# Mutating a minibinder against an AraC effector-binding domain

The target is an AraC effector-binding domain-containing protein, possibly represented here by a single domain.

Target sequence: MEAKMIQRQGMLLVGMACDVTLKDVQKRVTINLAEHFMARKSEINNVINTREVFGLSTDPEDYNPDSDKFEYFIGIEVSSITEMPLDMVYREVPKNEYIVFTFKGPAENAGKVHNYLYTTWLKRNEYRLSGLFNIEVYDERFKGPEVEDSYTDIYFPIVKK

The binder is a helical miniprotein of 84 residues.

Starting sequence: GDDDDDEEQRLQRIAFKRQFMSLLYRLLFSGKITEEKLEEYRDMIDVFLAKDDIDALWKAAEAIEAGADEGVDLDYEELEAAAQ

The site on the target includes a loop bearing D59, Y63, P65 and D66, with F70 nearby. It extends over helical residues L22 to K27 and E108 to K123, and out to R128 and L132. The starting binder meets it mainly through helix 1. All structures and outcomes described here are model predictions, and none comes from an experiment. Mutations are always in the binder.

## Round 1: Q12->H/I14->S/A15->G/R18->M

With Q12->H/I14->S/A15->G/R18->M included, the binder is predicted to fall far short of the starting design. The original helix 1 residues rest against target Y118 and the loop around P65, and R18 forms a salt bridge with target D59. The variant cannot be placed reliably, and no single mutation can be blamed.

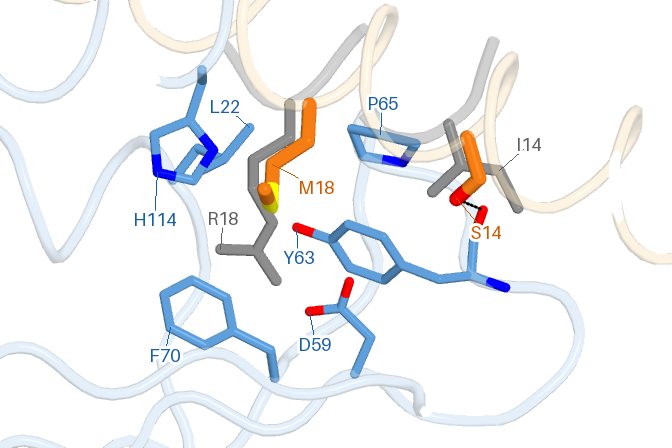
R18->M and I14->S near target D59, Y63 and P65, with old side chains gray, new ones orange and target residues blue. Only one of the repeated predictions is pictured each time, with dashes for its possible hydrogen bonds; some don't hold up in repeat predictions, and the text doesn't count them.

## Round 2: D4->W/K17->F/R18->F/R26->K

Predicted binding with D4->W/K17->F/R18->F/R26->K worsens sharply. Binder D4, K17 and R18 originally pair with target R128, D66 and D59, respectively, while R26 lies against target Q26 and E108. Neutral aromatics cannot form those salt bridges, which may be why no dependable binding mode emerges.

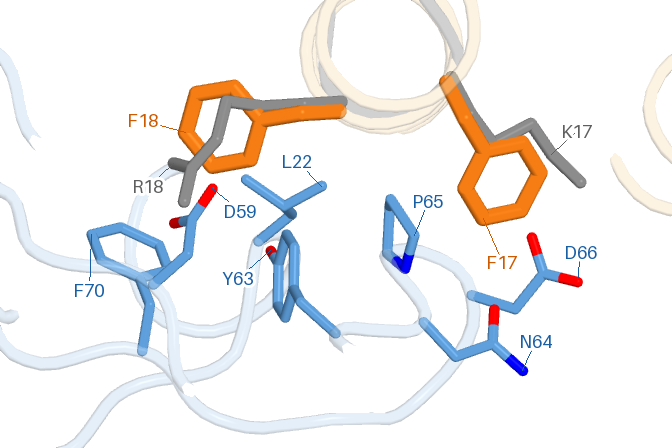
R18->F and K17->F, overlaid on the earlier pose, near target D59, P65 and D66.

## Round 3: R18->K

With R18->K, the binder is predicted to hold the target more firmly, and it becomes the running best. Lysine keeps arginine's salt bridge to target D59 and its contacts with L22, Y63, P65 and F70, and now also fits closely against D59. Binder R10 gains a salt bridge to target D62. The slimmer cation plausibly suits this partly hydrophobic pocket better.

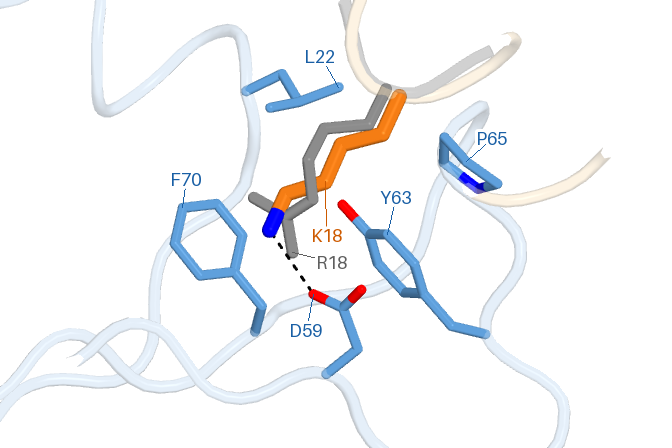
R18->K among target L22, D59, Y63, P65 and F70.

## Round 4: M21->K

Here M21->K lowers predicted binding, so methionine stays. On helix 1 it only grazes target L22, P65 and D66, whereas lysine lies against L22 and forms a salt bridge with D66. These contacts look favorable and do not explain the loss.

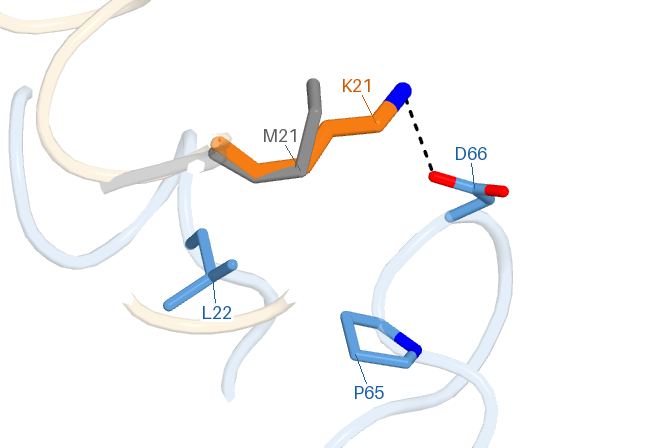
M21->K beside target L22, P65 and D66.

## Round 5: K18->R/Q19->F/R26->S/I54->V

Carrying K18->R/Q19->F/R26->S/I54->V, the binder is expected to underperform the running best. Arginine keeps the bridge to target D59 but loses packing with F70. Position 19 shifts from target H114 to G111, serine gives up target E108, and position 54 on helix 3 remains peripheral. Reversing round 3 probably contributes.

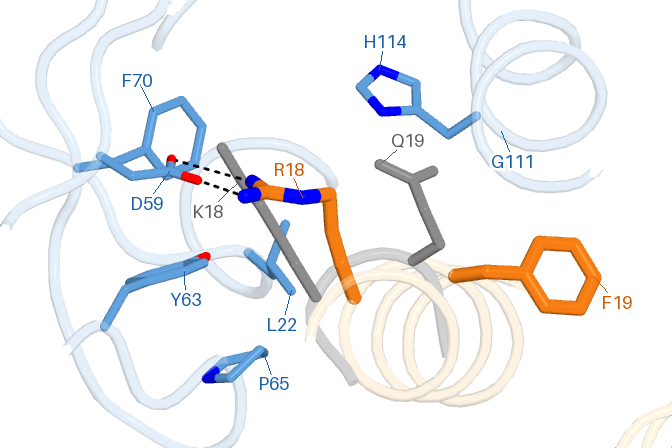
K18->R and Q19->F near target D59, F70, G111 and H114.

## Round 6: K18->H

Computed binding with K18->H deteriorates greatly. The binder adopts a different pose, in which histidine hydrogen-bonds to target R91 instead of occupying the D59 pocket. Shorter and mostly neutral, histidine probably cannot reproduce lysine's combination of reach and charge.

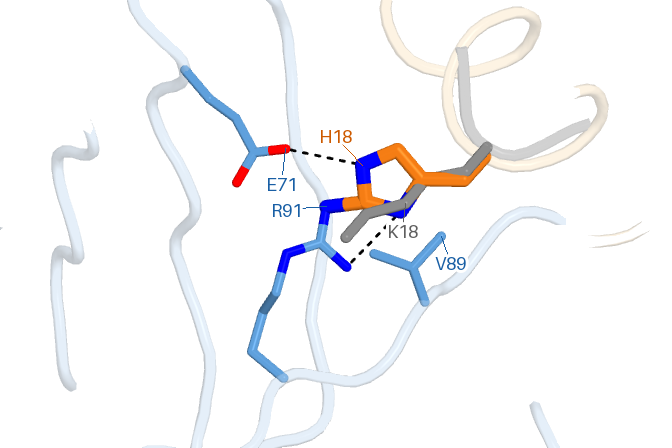
K18->H, with the old binder overlaid on the new pose, near target E71, V89 and R91.

## Round 7: Y25->N

With Y25->N, the modelled binder grips the target far less firmly. The helix 1 tyrosine lies across target L22, K23 and Q26, while asparagine reaches only L22 and K23. As this is the sole change, the broad aromatic surface appears to matter here.

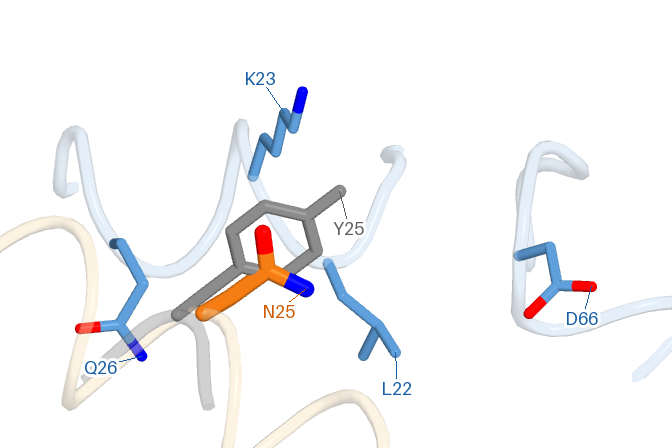
Y25->N beside target L22, K23 and Q26.

## Round 8: D4->E/L11->R/Q12->L/F29->I

Here D4->E/L11->R/Q12->L/F29->I raises predicted binding, and all four helix 1 mutations join the running best. The longer E4 forms a salt bridge with target R128, as does binder E8. R11 settles against target L132, which leucine only brushed. L12 sits more loosely on target Y118 than glutamine did, and I29 keeps phenylalanine's contacts with target K23, Q26 and K27. Binder Y25 also gains a hydrogen bond to the backbone of target D66. The credit cannot be assigned to any one mutation.

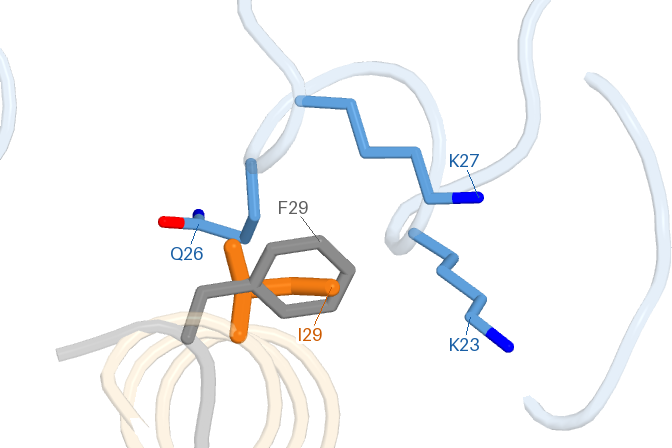
F29->I beside target K23, Q26 and K27.

## Round 9: I14->V/K17->I/K18->F/S22->T

With I14->V/K17->I/K18->F/S22->T included, the binder is predicted to trail the running best badly. I14 originally rests on target Y63 and P65, the lysines pair with target D66 and D59, and S22 makes little contact. The variant has no trustworthy placement, possibly because it lacks those charges facing the acidic loop.

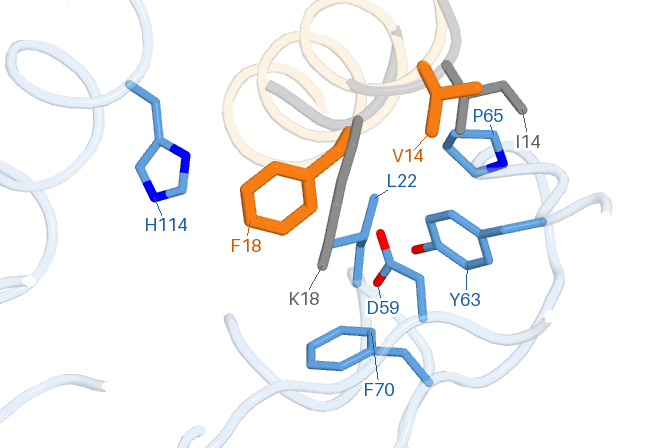
K18->F and I14->V, overlaid on the earlier pose, near target D59, Y63 and P65.

## Round 10: R11->E/Q19->R/M21->T/S22->Y

Modelled binding with R11->E/Q19->R/M21->T/S22->Y drops steeply. E11 loses hold of target L132, and R19 stays against target H114 without glutamine's hydrogen bond. T21 adds contact with target L22, and Y22 with target L22, V25 and Q26. Elsewhere, binder E8 and Y25 lose their polar links to target R128 and D66, so the losses may outweigh the added packing.

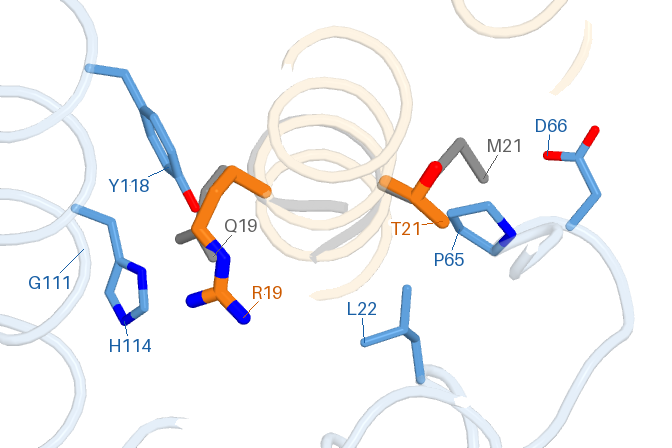
Q19->R and M21->T near target L22, P65 and H114.

## Round 11: A15->N

With A15->N, the binder is predicted to hold the target about as firmly, and alanine is retained. Both side chains sit against target Y118, suggesting that this helix 1 position has room for a somewhat larger, polar group.

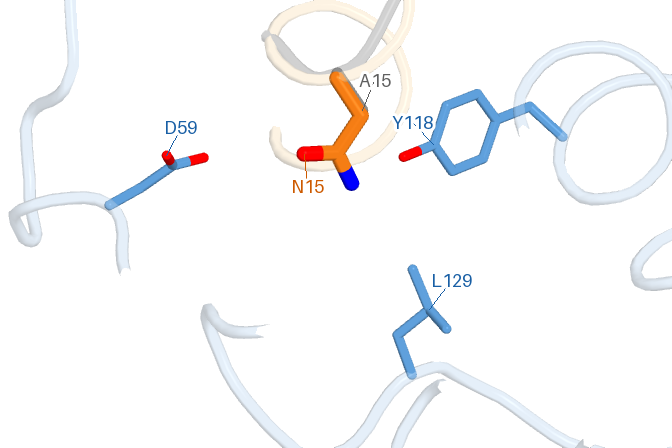
A15->N near target D59, Y118 and L129.

## Round 12: I14->L/A15->I/Y25->E/R42->K

Here I14->L/A15->I/Y25->E/R42->K greatly lowers computed binding. E25 gains a salt bridge to target K23 but gives up tyrosine's contacts with target Q26 and the D66 backbone. L14 and helix 2's K42 only skim the target loop that their predecessors leaned on, while I15 stays on target Y118. Given round 7, losing the tyrosine is a likely contributor.

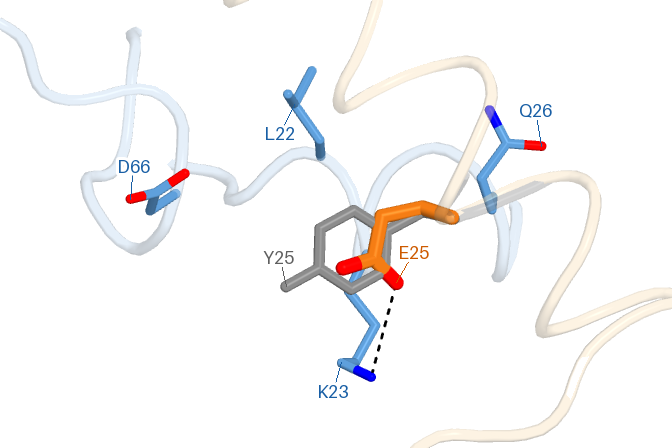
Y25->E near target L22, K23, Q26 and D66.

## Round 13: F16->Y/K18->A/Q19->Y/I54->L

Carrying F16->Y/K18->A/Q19->Y/I54->L, the binder is expected to bind less well than the running best. Of lysine's partners, alanine retains only target P65. Position 16 moves from target Y118 to T119, position 19 trades target H114 for G111 and N115, and position 54 stays marginal. The vacated pocket may account for part of the decline.

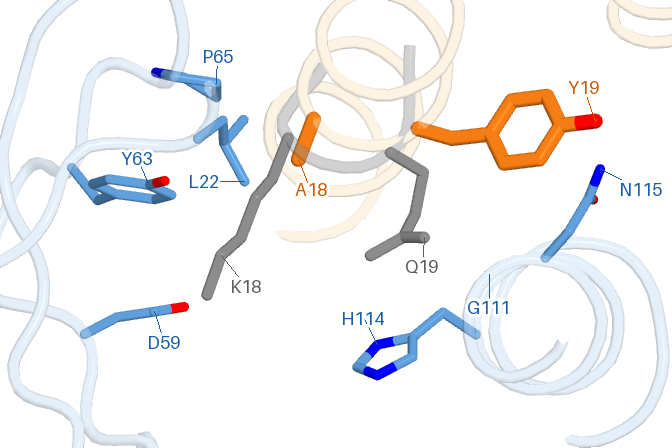
K18->A and Q19->Y near target D59, P65, H114 and N115.

## Round 14: L12->I/Y25->R/E35->W/D46->R

Predicted binding with L12->I/Y25->R/E35->W/D46->R worsens severely. L12 and E35 start with only slight contact, and D46 on helix 2 sits near the like-charged target D66. Reversing that charge looks helpful, but the Y25 ring is removed too. The pose is too uncertain to show what the new residues do.

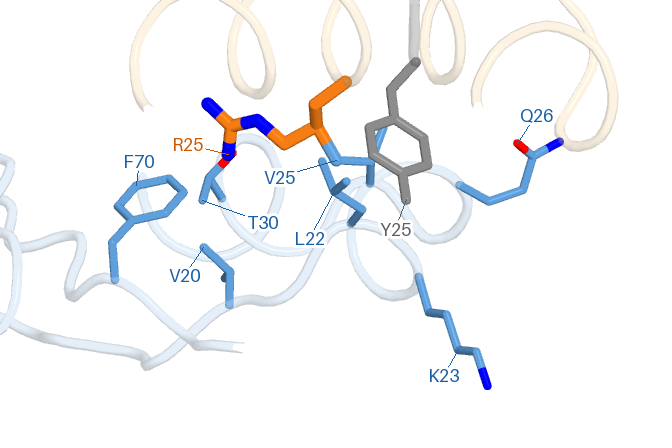
Y25->R near target L22, K23, V25 and Q26.

## Round 15: K18->R/Q19->S/M21->N/R26->L

With K18->R/Q19->S/M21->N/R26->L, the binder's predicted hold is much weaker. Arginine again loses packing with target F70, serine leaves target H114, and leucine loses target E108. N21 exchanges contact with target P65 for a hydrogen bond to D66. Binder F16, Y25 and I29 also shed contacts, suggesting a disturbance along helix 1.

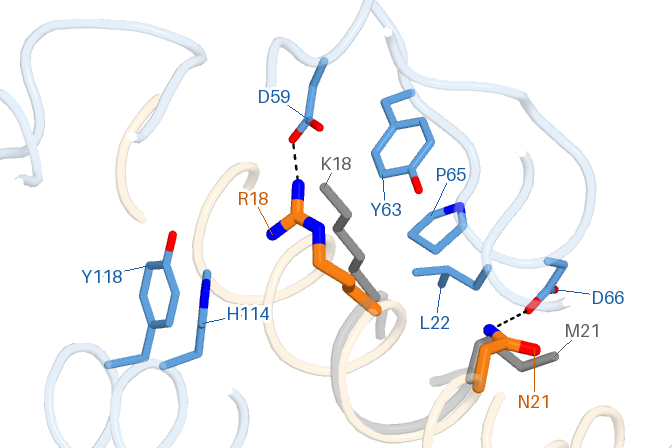
K18->R and M21->N near target D59, P65 and D66.

## Round 16: Y25->T/E35->W/R42->Y/W58->A

Here Y25->T/E35->W/R42->Y/W58->A cuts modelled binding drastically. Besides the Y25 ring and the peripheral E35, the variant replaces R42, which rests against target D66, and helix 3's W58, which covers target N115 and T119. No convincing complex results, perhaps because large contact surfaces disappear from separate patches.

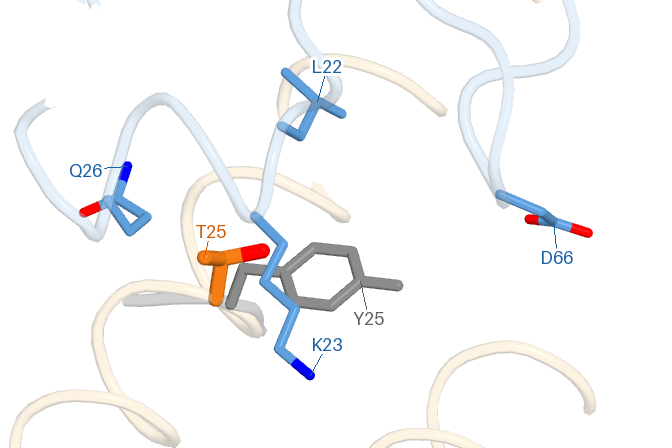
Y25->T, overlaid on the earlier pose, near target L22, K23, Q26 and D66.

## Round 17: A15->Q

With A15->Q included, the binder is predicted to track the running best closely, so alanine stays. Glutamine keeps the contact with target Y118 and adds hydrogen bonds to it and to D59. Meanwhile, binder K18 and R26 lose packing against target D59 and E108, so gains and losses may cancel.

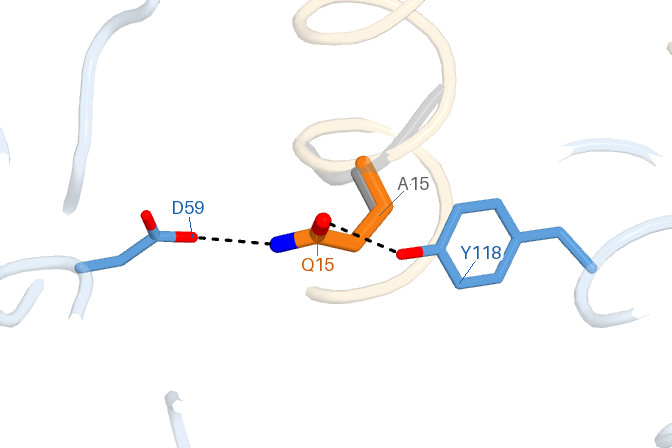
A15->Q beside target D59 and Y118.

## Round 18: R11->K

Computed binding with R11->K holds about level, and arginine is kept. Lysine preserves the charge but only brushes target L132, which suggests that arginine's closer contact there is not essential.

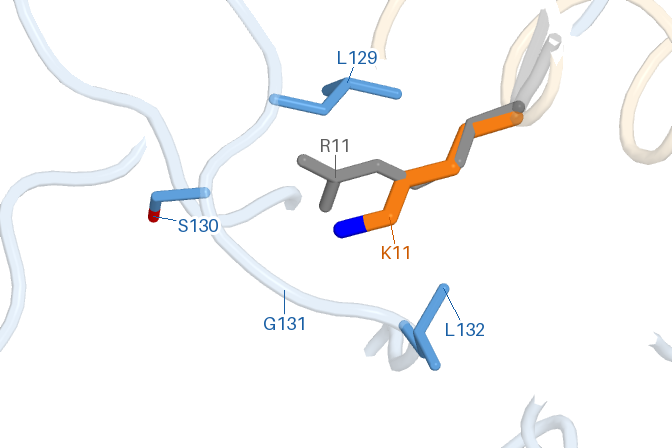
R11->K near target L129, S130, G131 and L132.

## The resulting design and what the target wants

The best design overall comes from round 8. It carries D4->E/L11->R/Q12->L/R18->K/F29->I and is predicted to bind better than the start, with a confidently modelled interface.

Final sequence: GDDEDDEEQRRLRIAFKKQFMSLLYRLLISGKITEEKLEEYRDMIDVFLAKDDIDALWKAAEAIEAGADEGVDLDYEELEAAAQ

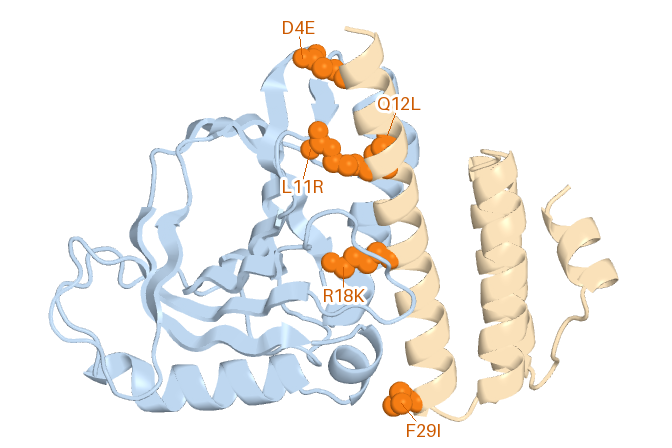
The whole final complex, with the target pale blue, the binder pale orange and side chains that differ from the start as orange spheres.

The predictions favor an interface carried by helix 1, with the clearest evidence at binder positions 18 and 25. Lysine at 18 pairs with target D59 while lying among L22, Y63, P65 and F70; arginine does less well and histidine far worse. Tyrosine at 25 covers target L22, K23 and Q26, and every variant lacking it fares far worse.

Support for other positions is less direct, coming from contacts and grouped mutations. The favored design has acids at 4 and 8 facing target R128, lysine at 17 for D66, glutamine at 19 for H114 and arginine at 26 near E108. Hydrophobic binder residues I14, I29 and W58 supply further packing. Position 15 tolerates asparagine or glutamine, and position 11 accepts lysine.

The predictions argue against removing the positive charges facing the acidic loop, replacing the aromatic ring at 25 with a polar or charged side chain, or putting lysine at 21, where even a new salt bridge comes with weaker modelled binding.